Mutating a minibinder against a Gloeothece DUF1830 protein

The surface covered by this 94-residue minibinder was a stretch of beta strands and flanking loops on a DUF1830 domain-containing protein from Gloeothece, with hydrophobic and polar side chains lying close together. The binder met it with helices 1 and 4. All structures and effects here were computed, not measured.

Target: MTQIFSPPGTDTSQQILCCYCNDTEQTIIARITNLNQRDCERVIFPKECFFFNVPPDAKLEIYRQSIIGVIEDVIPCVELQTS

Starting binder: GEEEEEEEEITKENIRRNIRFLFRMLRYLLNGGASDSSSVMDIFSYFDYESYDVDDIERIFRKAAERIRDEEKRREFSRMVDNTIRLLRKYKAQ

This is the structural model for those sequences.
Amino acid sequence: MTQIFSPPGTDTSQQILCCYCNDTEQTIIARITNLNQRDCERVIFPKECFFFNVPPDAKLEIYRQSIIGVIEDVIPCVELQTS
Amino acid sequence: GEEEEEEEEITKENIRRNIRFLFRMLRYLLNGGASDSSSVMDIFSYFDYESYDVDDIERIFRKAAERIRDEEKRREFSRMVDNTIRLLRKYKAQ
């Protein structure tokens, strides 16, 4: 059963369903930002997908290790919207 | 040029992000929750790691890794520590 995360205190009437899949072999940190409230943070294990409901202007920050250090990717959640 | 230094040079901010990443990862692997409050992570967010011996920093993280019960996750975290300690040693040497 797929679990869908919804940050507390967000308006559900204008949320989009998003999916981010960790296609790597390492555990990464995902942080949902631009919520006009406290950011939400969690890990995504290798090869797992993270499903979440957020307002369209939310952003997903991905932190992962590389040989040169931690890399941050910032992705507008509208780009992660499922169909 | 300066652009090459940013790609090859290890900056203070890069090291800071790596140390914070280790604390965040450790918290999640030990407790498994989203963290908006944590005695361990919050304390080390203000920790001046540049004032400490790299060997002491490594010892702290290696000992903390022993507390991760899942063997696969413990080994993964230990590799993350390896990478960060390598970067920290290079930072202090440059």
């Amino acid at each position: 059963m797929t679990q869908i995360f919804s940050p507390p205190g967000t308006d559900t009437s204008q949320q989009i369903l998003c999916c981010y899949c960790n296609d790597t072999e390492q555990t990464i940190i995902a942080r949902i930002t631009n919520l006009n409230q406290r950011d939400c943070e969690r890990v995504i294990f290798p090869k797992e997908c993270f499903f979440f409901n957020v307002p369209p202007d939310a952003k997903l920050e991905i932190y992962r290790q590389s040989i040169i250090g931690v890399i941050e990717d910032v992705i507008p959640c509208v780009e992660l919207q499922t169909s | 040029g300066e652009e090459e230094e940013e790609e090859e040079e290890i900056t203070k901010e890069n090291i800071r992000r790596n140390i914070r990443f280790l604390f965040r990862m450790l918290r999640y692997l030990l407790n498994g929750g989203a963290s908006d409050s944590s005695s361990v992570m919050d304390i080390f967010s203000y920790f001046d790691y540049e004032s400490y011996d790299v060997d002491d920093i490594e010892r702290i993280f290696r000992k903390a890794a022993e507390r991760i019960r899942d063997e696969e996750k413990r080994r993964e975290f230990s590799r993350m520590v390896d990478n960060t300690i390598r970067l920290l040693r290079k930072y202090k040497a440059q």

Each mutant was built from, and compared with, the best design so far, called the incumbent. Residues belong to the binder unless marked as the target's.

The first mutant combined p.Arg24Glu, p.Arg86Asn and p.Leu87Met. Arg24 had formed a salt bridge with target Glu41, and Arg86 a hydrogen bond to the backbone of target Ile67. The modelled interaction got weaker. Both links disappeared, and Glu24 faced a like charge that probably repelled it.

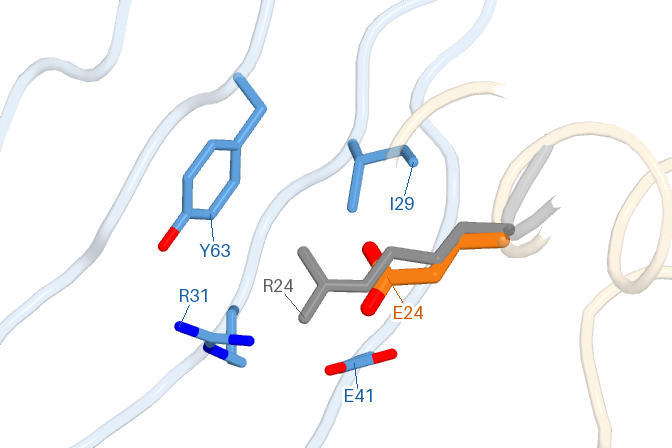
Binder p.Arg24Glu, old side chain gray and new orange, with target Ile29, Arg31, Glu41 and Tyr63 in blue. These views use one predicted model apiece and draw its polar contacts as dashes; the text counts only contacts that most of the models share.

Next came p.Met25Val, p.Lys73Arg and p.Glu76His. Met25 had rested on target Thr27, Ile29 and Val43, Lys73 lay against target Phe45, and Glu76 hydrogen-bonded to target Thr27. The set was predicted to be harmful. His76 moved to target Phe45 and Pro46, while Asn18 and Tyr28 lost hydrogen bonds, leaving no single culprit.

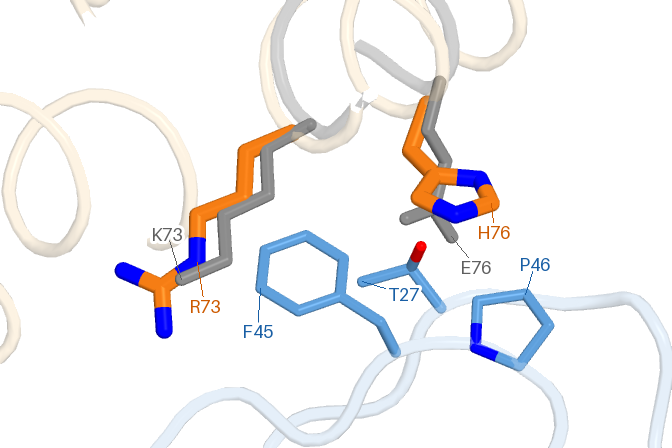
Binder p.Glu76His and p.Lys73Arg with target Thr27, Phe45 and Pro46, the old binder overlaid on the new pose.

Tyr28 covered target Ile29 and Val43 and hydrogen-bonded to target Glu41. Introducing p.Tyr28Val with p.Ser35Tyr, p.Asp36Tyr and p.Leu87Phe was predicted to impair binding severely. Val28 reached only target Arg42 and Val43. The new loop tyrosines found contacts, but perhaps could not replace the lost ring.

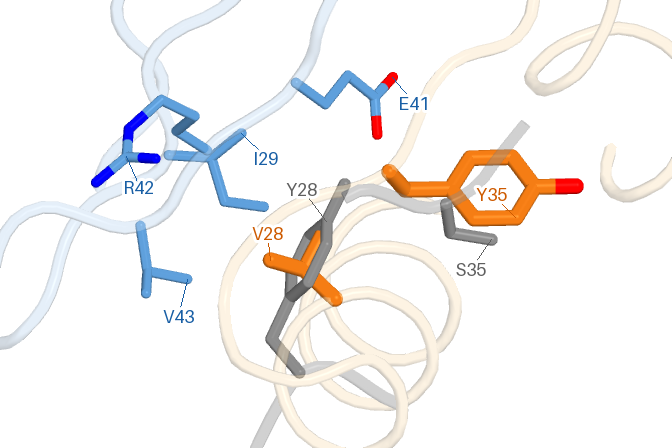
Binder p.Tyr28Val and p.Ser35Tyr with target Ile29, Glu41, Arg42 and Val43.

Another mutant joined p.Tyr28Asn to p.Leu22Ser and p.Leu29Ile, replacing leucines that only grazed the target. The modelled interaction got much weaker. Asn28 still hydrogen-bonded to target Glu41, suggesting that tyrosine offered more than a polar tip, although the leucines may also have supported the fold.

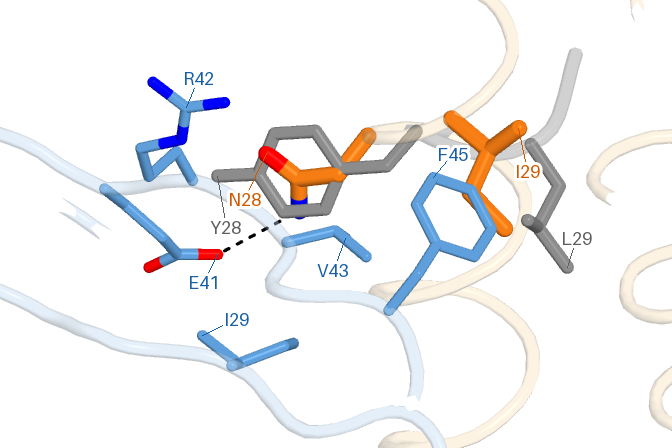
Binder p.Tyr28Asn and p.Leu29Ile with target Glu41, Val43 and Phe45.

Phe21 nestled among target Ile29, Tyr63, Arg64, Gln65 and Val70, while Asn83 hydrogen-bonded to the backbone of target Ser66. Together, p.Phe21Trp, p.Arg24Tyr, p.Ala34Lys and p.Asn83Asp were predicted to be very harmful. The binder could not be placed reliably, so crowding by tryptophan is only a guess.

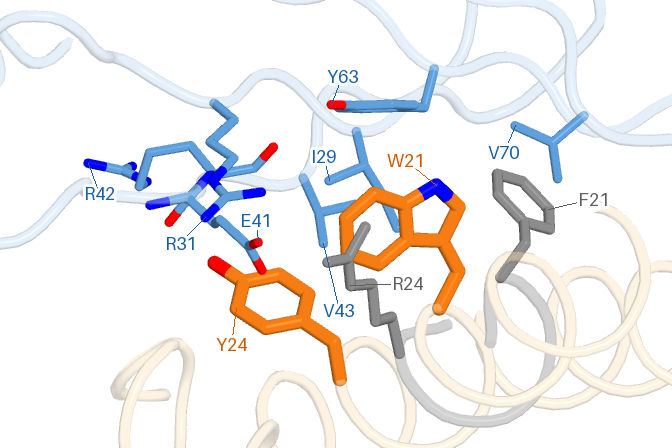
Binder p.Phe21Trp and p.Arg24Tyr with target Ile29, Glu41, Tyr63 and Val70.

The same ring was replaced by p.Phe21Ile, alongside p.Ala34Lys, p.Glu76His and p.Leu87Glu. Predicted binding was badly impaired, again without a trustworthy arrangement. Branched isoleucine may fit poorly where a flat ring had been.

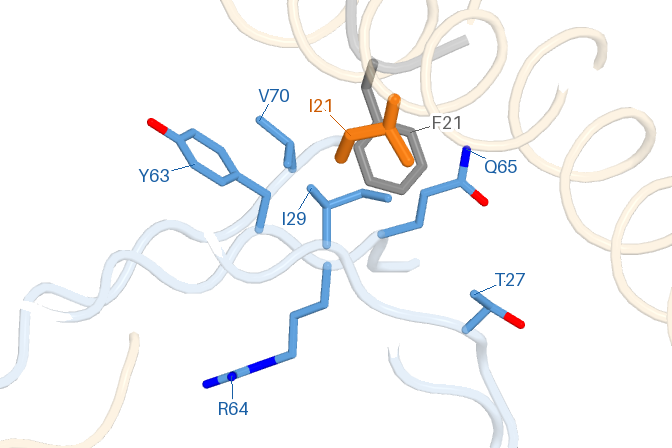
Binder p.Phe21Ile with target Ile29, Tyr63, Gln65 and Val70.

Asn14 and Asn18 hydrogen-bonded to the target backbone at Ile68 and Val70, respectively. With p.Asn14Val, p.Asn18Gln, p.Met25Ile and p.Lys73Trp, the modelled interaction became far weaker. Gln18 kept its bond, but Val14 could not, and Tyr28 left target Ile29 and Glu41. A looser hold on the target's Ile68 loop may have contributed.

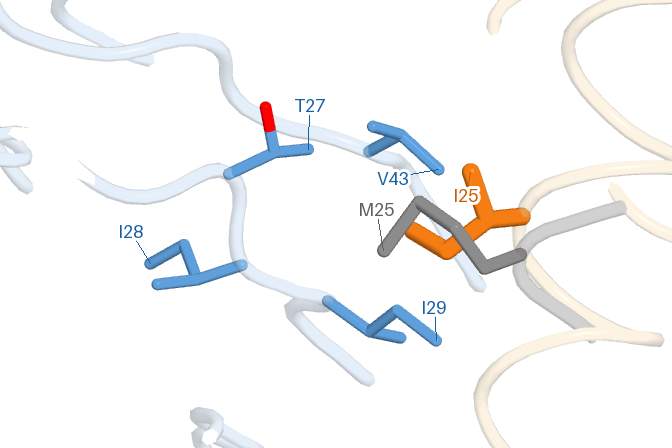
Binder p.Met25Ile with target Thr27, Ile29 and Val43.

The next mutant carried p.Asn18Ser, p.Glu72Arg, p.Glu76Tyr and p.Val81Ile. Asn18 had lain against target Gly69 and Val70, and Glu76 against target Gln26 and Thr27; the others had no lasting contacts. This combination was predicted to improve binding and became the incumbent. Tyr76 settled on target Phe45 and Pro46, whose nonpolar rings make good partners for an aromatic side chain. That plausibly outweighed the hydrogen bonds lost at positions 18, 28 and 76, though no mutation was tested alone.

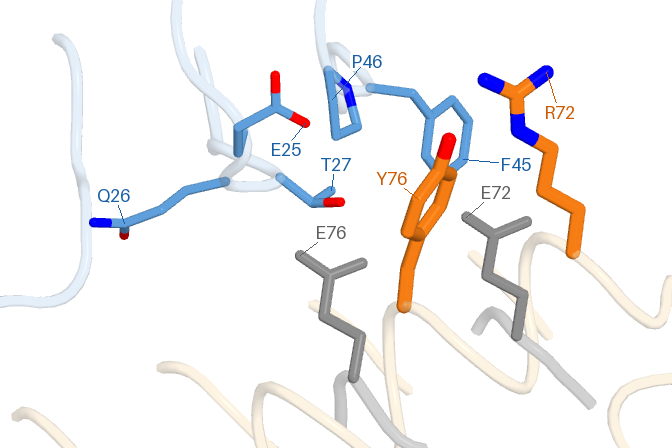
Binder p.Glu76Tyr and p.Glu72Arg with target Gln26, Thr27, Phe45 and Pro46.

In this incumbent, Met80 touched target Thr27 and Gln65, and Leu87 leaned on target Ile68. Adding p.Arg79Glu, p.Met80Leu and p.Leu87Val was predicted to be harmful. Leu80 lost target Thr27 and Asn14 lost its backbone bond, though new contacts elsewhere left the cause unclear.

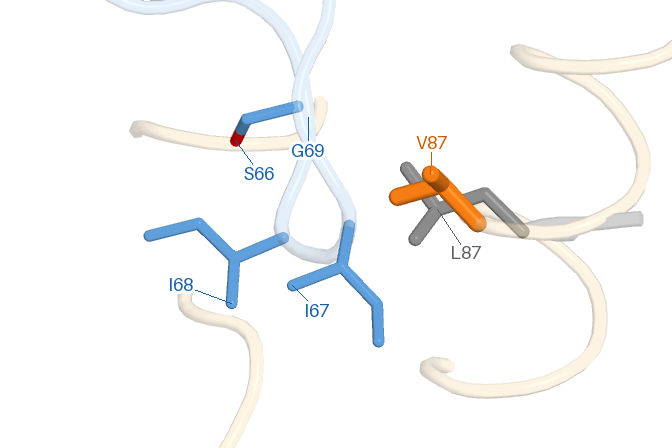
Binder p.Leu87Val with target Ile67, Ile68 and Gly69.

Then p.Met25Val, p.Tyr76His and p.Leu87Val altered side chains resting on target Ile29, Phase45 and Ile68, respectively. The modelled interaction weakened. His76 added a hydrogen bond to target Thr27, but Val87 scarcely reached the target and Met80 let go of target Gln65, suggesting a less well seated helix 4.

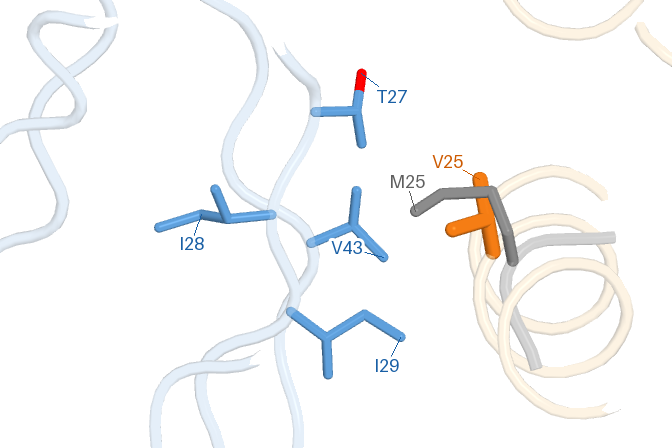
Binder p.Met25Val with target Thr27, Ile29 and Val43.

Met25 and Tyr28 both covered target Val43, whereas Ser18 only brushed the surface. The combination of p.Ser18Phe, p.Met25Ser, p.Tyr28Leu and p.Tyr76Ile was predicted to be highly harmful. No dependable complex emerged, perhaps because so much packing was removed at once.

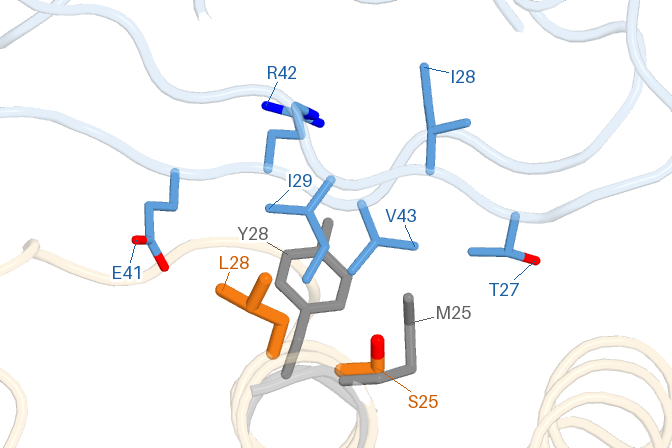
Binder p.Tyr28Leu and p.Met25Ser with target Ile29, Arg42 and Val43.

After that came p.Arg17Lys, p.Tyr76His and p.Leu87Phe. Arg17 had skimmed target Val70, while Tyr76 and Leu87 sat on target loops. A much weaker modelled interaction followed. His76 still met target Phe45 and Pro46, and Phe87 still met target Ile68, although Asn14 no longer lay against it. These small shifts do not explain so large a drop.

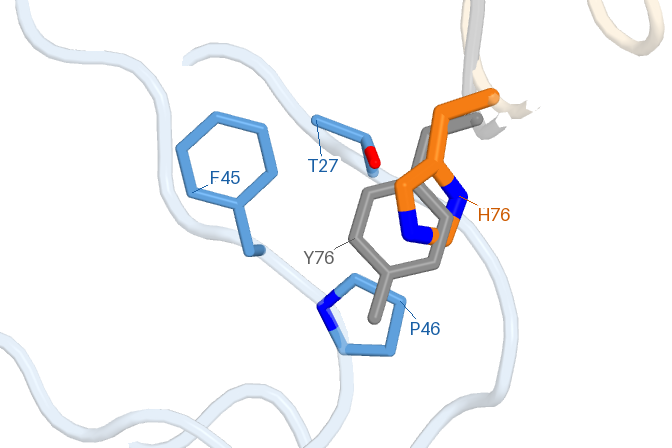
Binder p.Tyr76His with target Thr27, Phe45 and Pro46.

Among p.Glu5Leu, p.Tyr52Val, p.Arg67Lys and p.Met80Leu, only the methionine had steady partners, target Thr27 and Gln65. The mutant was predicted to impair binding greatly, and its placement was uncertain. The mutations outside the interface may have disturbed the binder's fold.

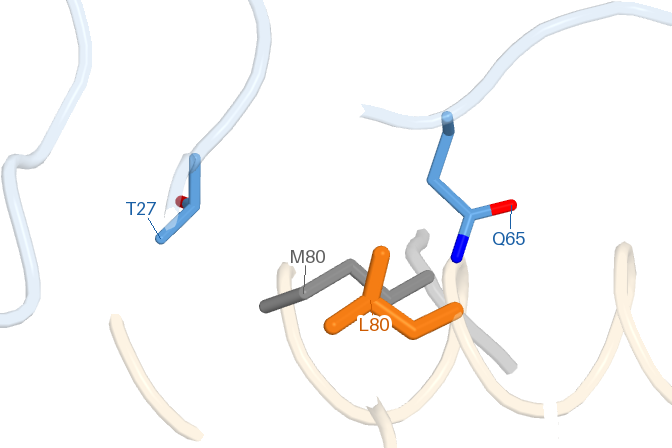
Binder p.Met80Leu with target Thr27 and Gln65.

Another mutant brought p.Gly1Asn, p.Arg17Asp and p.Met25Val, changing the free terminus, the light touch on target Val70 and the methionine over target Thr27, Ile29 and Val43. The modelled interaction got stronger, and all three passed into a new incumbent. Asp17 rested on target Val70, Val25 kept target Ile29 and Val43, and Arg20 no longer sat near target Arg31. Reduced repulsion between positive charges may have helped. Val25 had also appeared in losing mutants, so its contribution was uncertain.

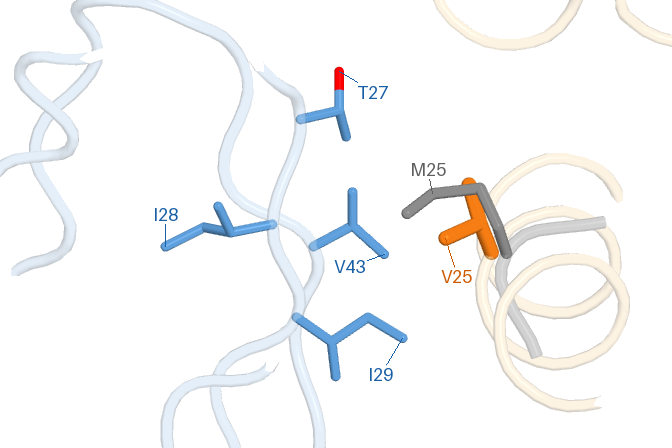
Binder p.Met25Val with target Thr27, Ile29 and Val43.

Phe21 still lay among target Ile29, Tyr63 and Val70, and Lys73 on target Phe45, when p.Glu8Gln, p.Phe21Tyr and p.Lys73Glu were tried. They were predicted to be very harmful. Tyr21 kept its neighbours and added hydrogen bonds to the target backbone at Thr27 and Tyr63, so the contacts gave no explanation. Burying a hydroxyl or reversing the charge at position 73 might have been costly.

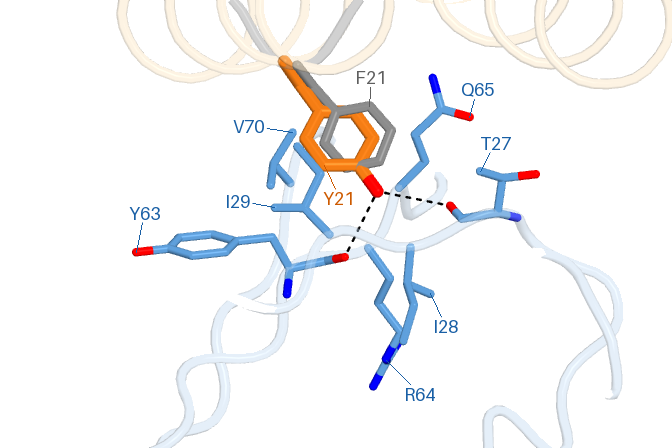
Binder p.Phe21Tyr with target Thr27, Ile29, Tyr63 and Val70.

By now Arg72 formed a salt bridge with target Glu48, and Leu29 and Tyr76 shared target Phe45. With p.Leu22Ala, p.Leu29Phe, p.Arg72Tyr and p.Tyr76Arg, the modelled interaction weakened sharply. The new contacts could not be trusted, but disrupted packing around target Phe45 is a plausible cause.

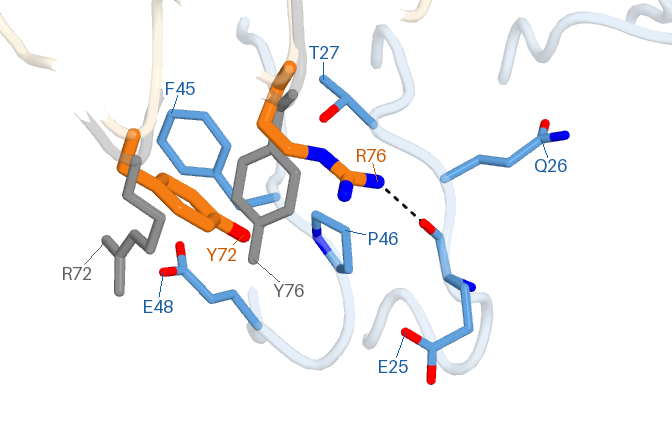
Binder p.Tyr76Arg and p.Arg72Tyr with target Phe45, Pro46 and Glu48.

The mutations p.Glu8Arg, p.Ile57Ala, p.Arg72Glu and p.Met80Leu involved that same bridging arginine and the methionine on target Thr27 and Gln65. They were predicted to be harmless but brought no gain, so the incumbent stayed. Leu80 preserved methionine's contacts and Arg8 reached target Ile68. The salt bridge vanished, suggesting that it was dispensable or its loss was offset.

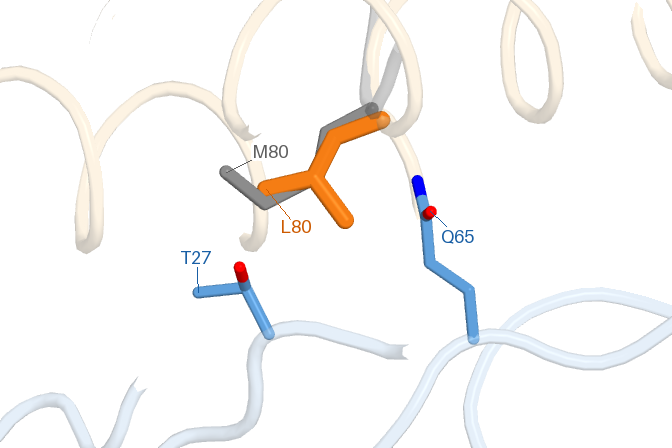
Binder p.Met80Leu with target Thr27 and Gln65.

The best design carried p.Gly1Asn, p.Arg17Asp, p.Asn18Ser, p.Met25Val, p.Glu72Arg, p.Glu76Tyr and p.Val81Ile. Its modelled interaction was far stronger than the starting binder's, with a confidently predicted interface.

Final binder: NEEEEEEEEITKENIRDSIRFLFRVLRYLLNGGASDSSSVMDIFSYFDYESYDVDDIERIFRKAAERIRDERKRRYFSRMIDNTIRLLRKYKAQ

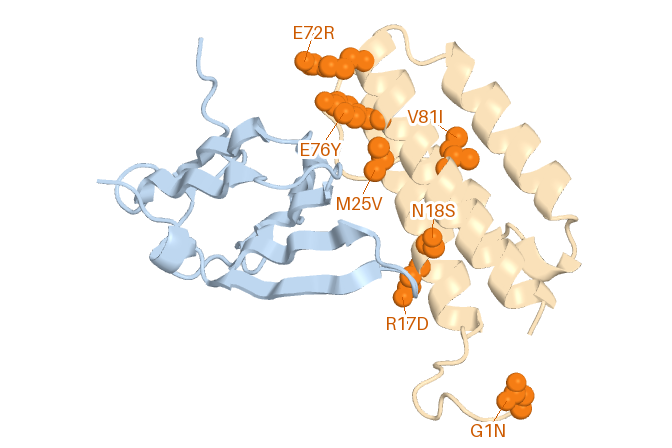
The final complex, target pale blue and binder pale orange, with side chains that differ from the start as orange spheres.

Because mutations came in groups, the preferences at each position are inferences. On helix 1, the predictions favored phenylalanine at 21 among target Ile29, Tyr63 and Val70, arginine at 24 opposite target Glu41, a hydrophobic residue such as valine or methionine at 25, and tyrosine at 28 over target Arg42 and Val43. On helix 4, they favored tyrosine at 76 against target Phe45 and Pro46, methionine or possibly leucine at 80, polar Asn83 and Thr84 bonding to target Gln65, and leucine at 87 beside target Ile68. They disfavored combinations that replaced Phe21, Tyr28 or Leu87, put an acid at 24, or used histidine at 76. Overall, they favored well-fitted nonpolar packing over extra hydrogen bonds.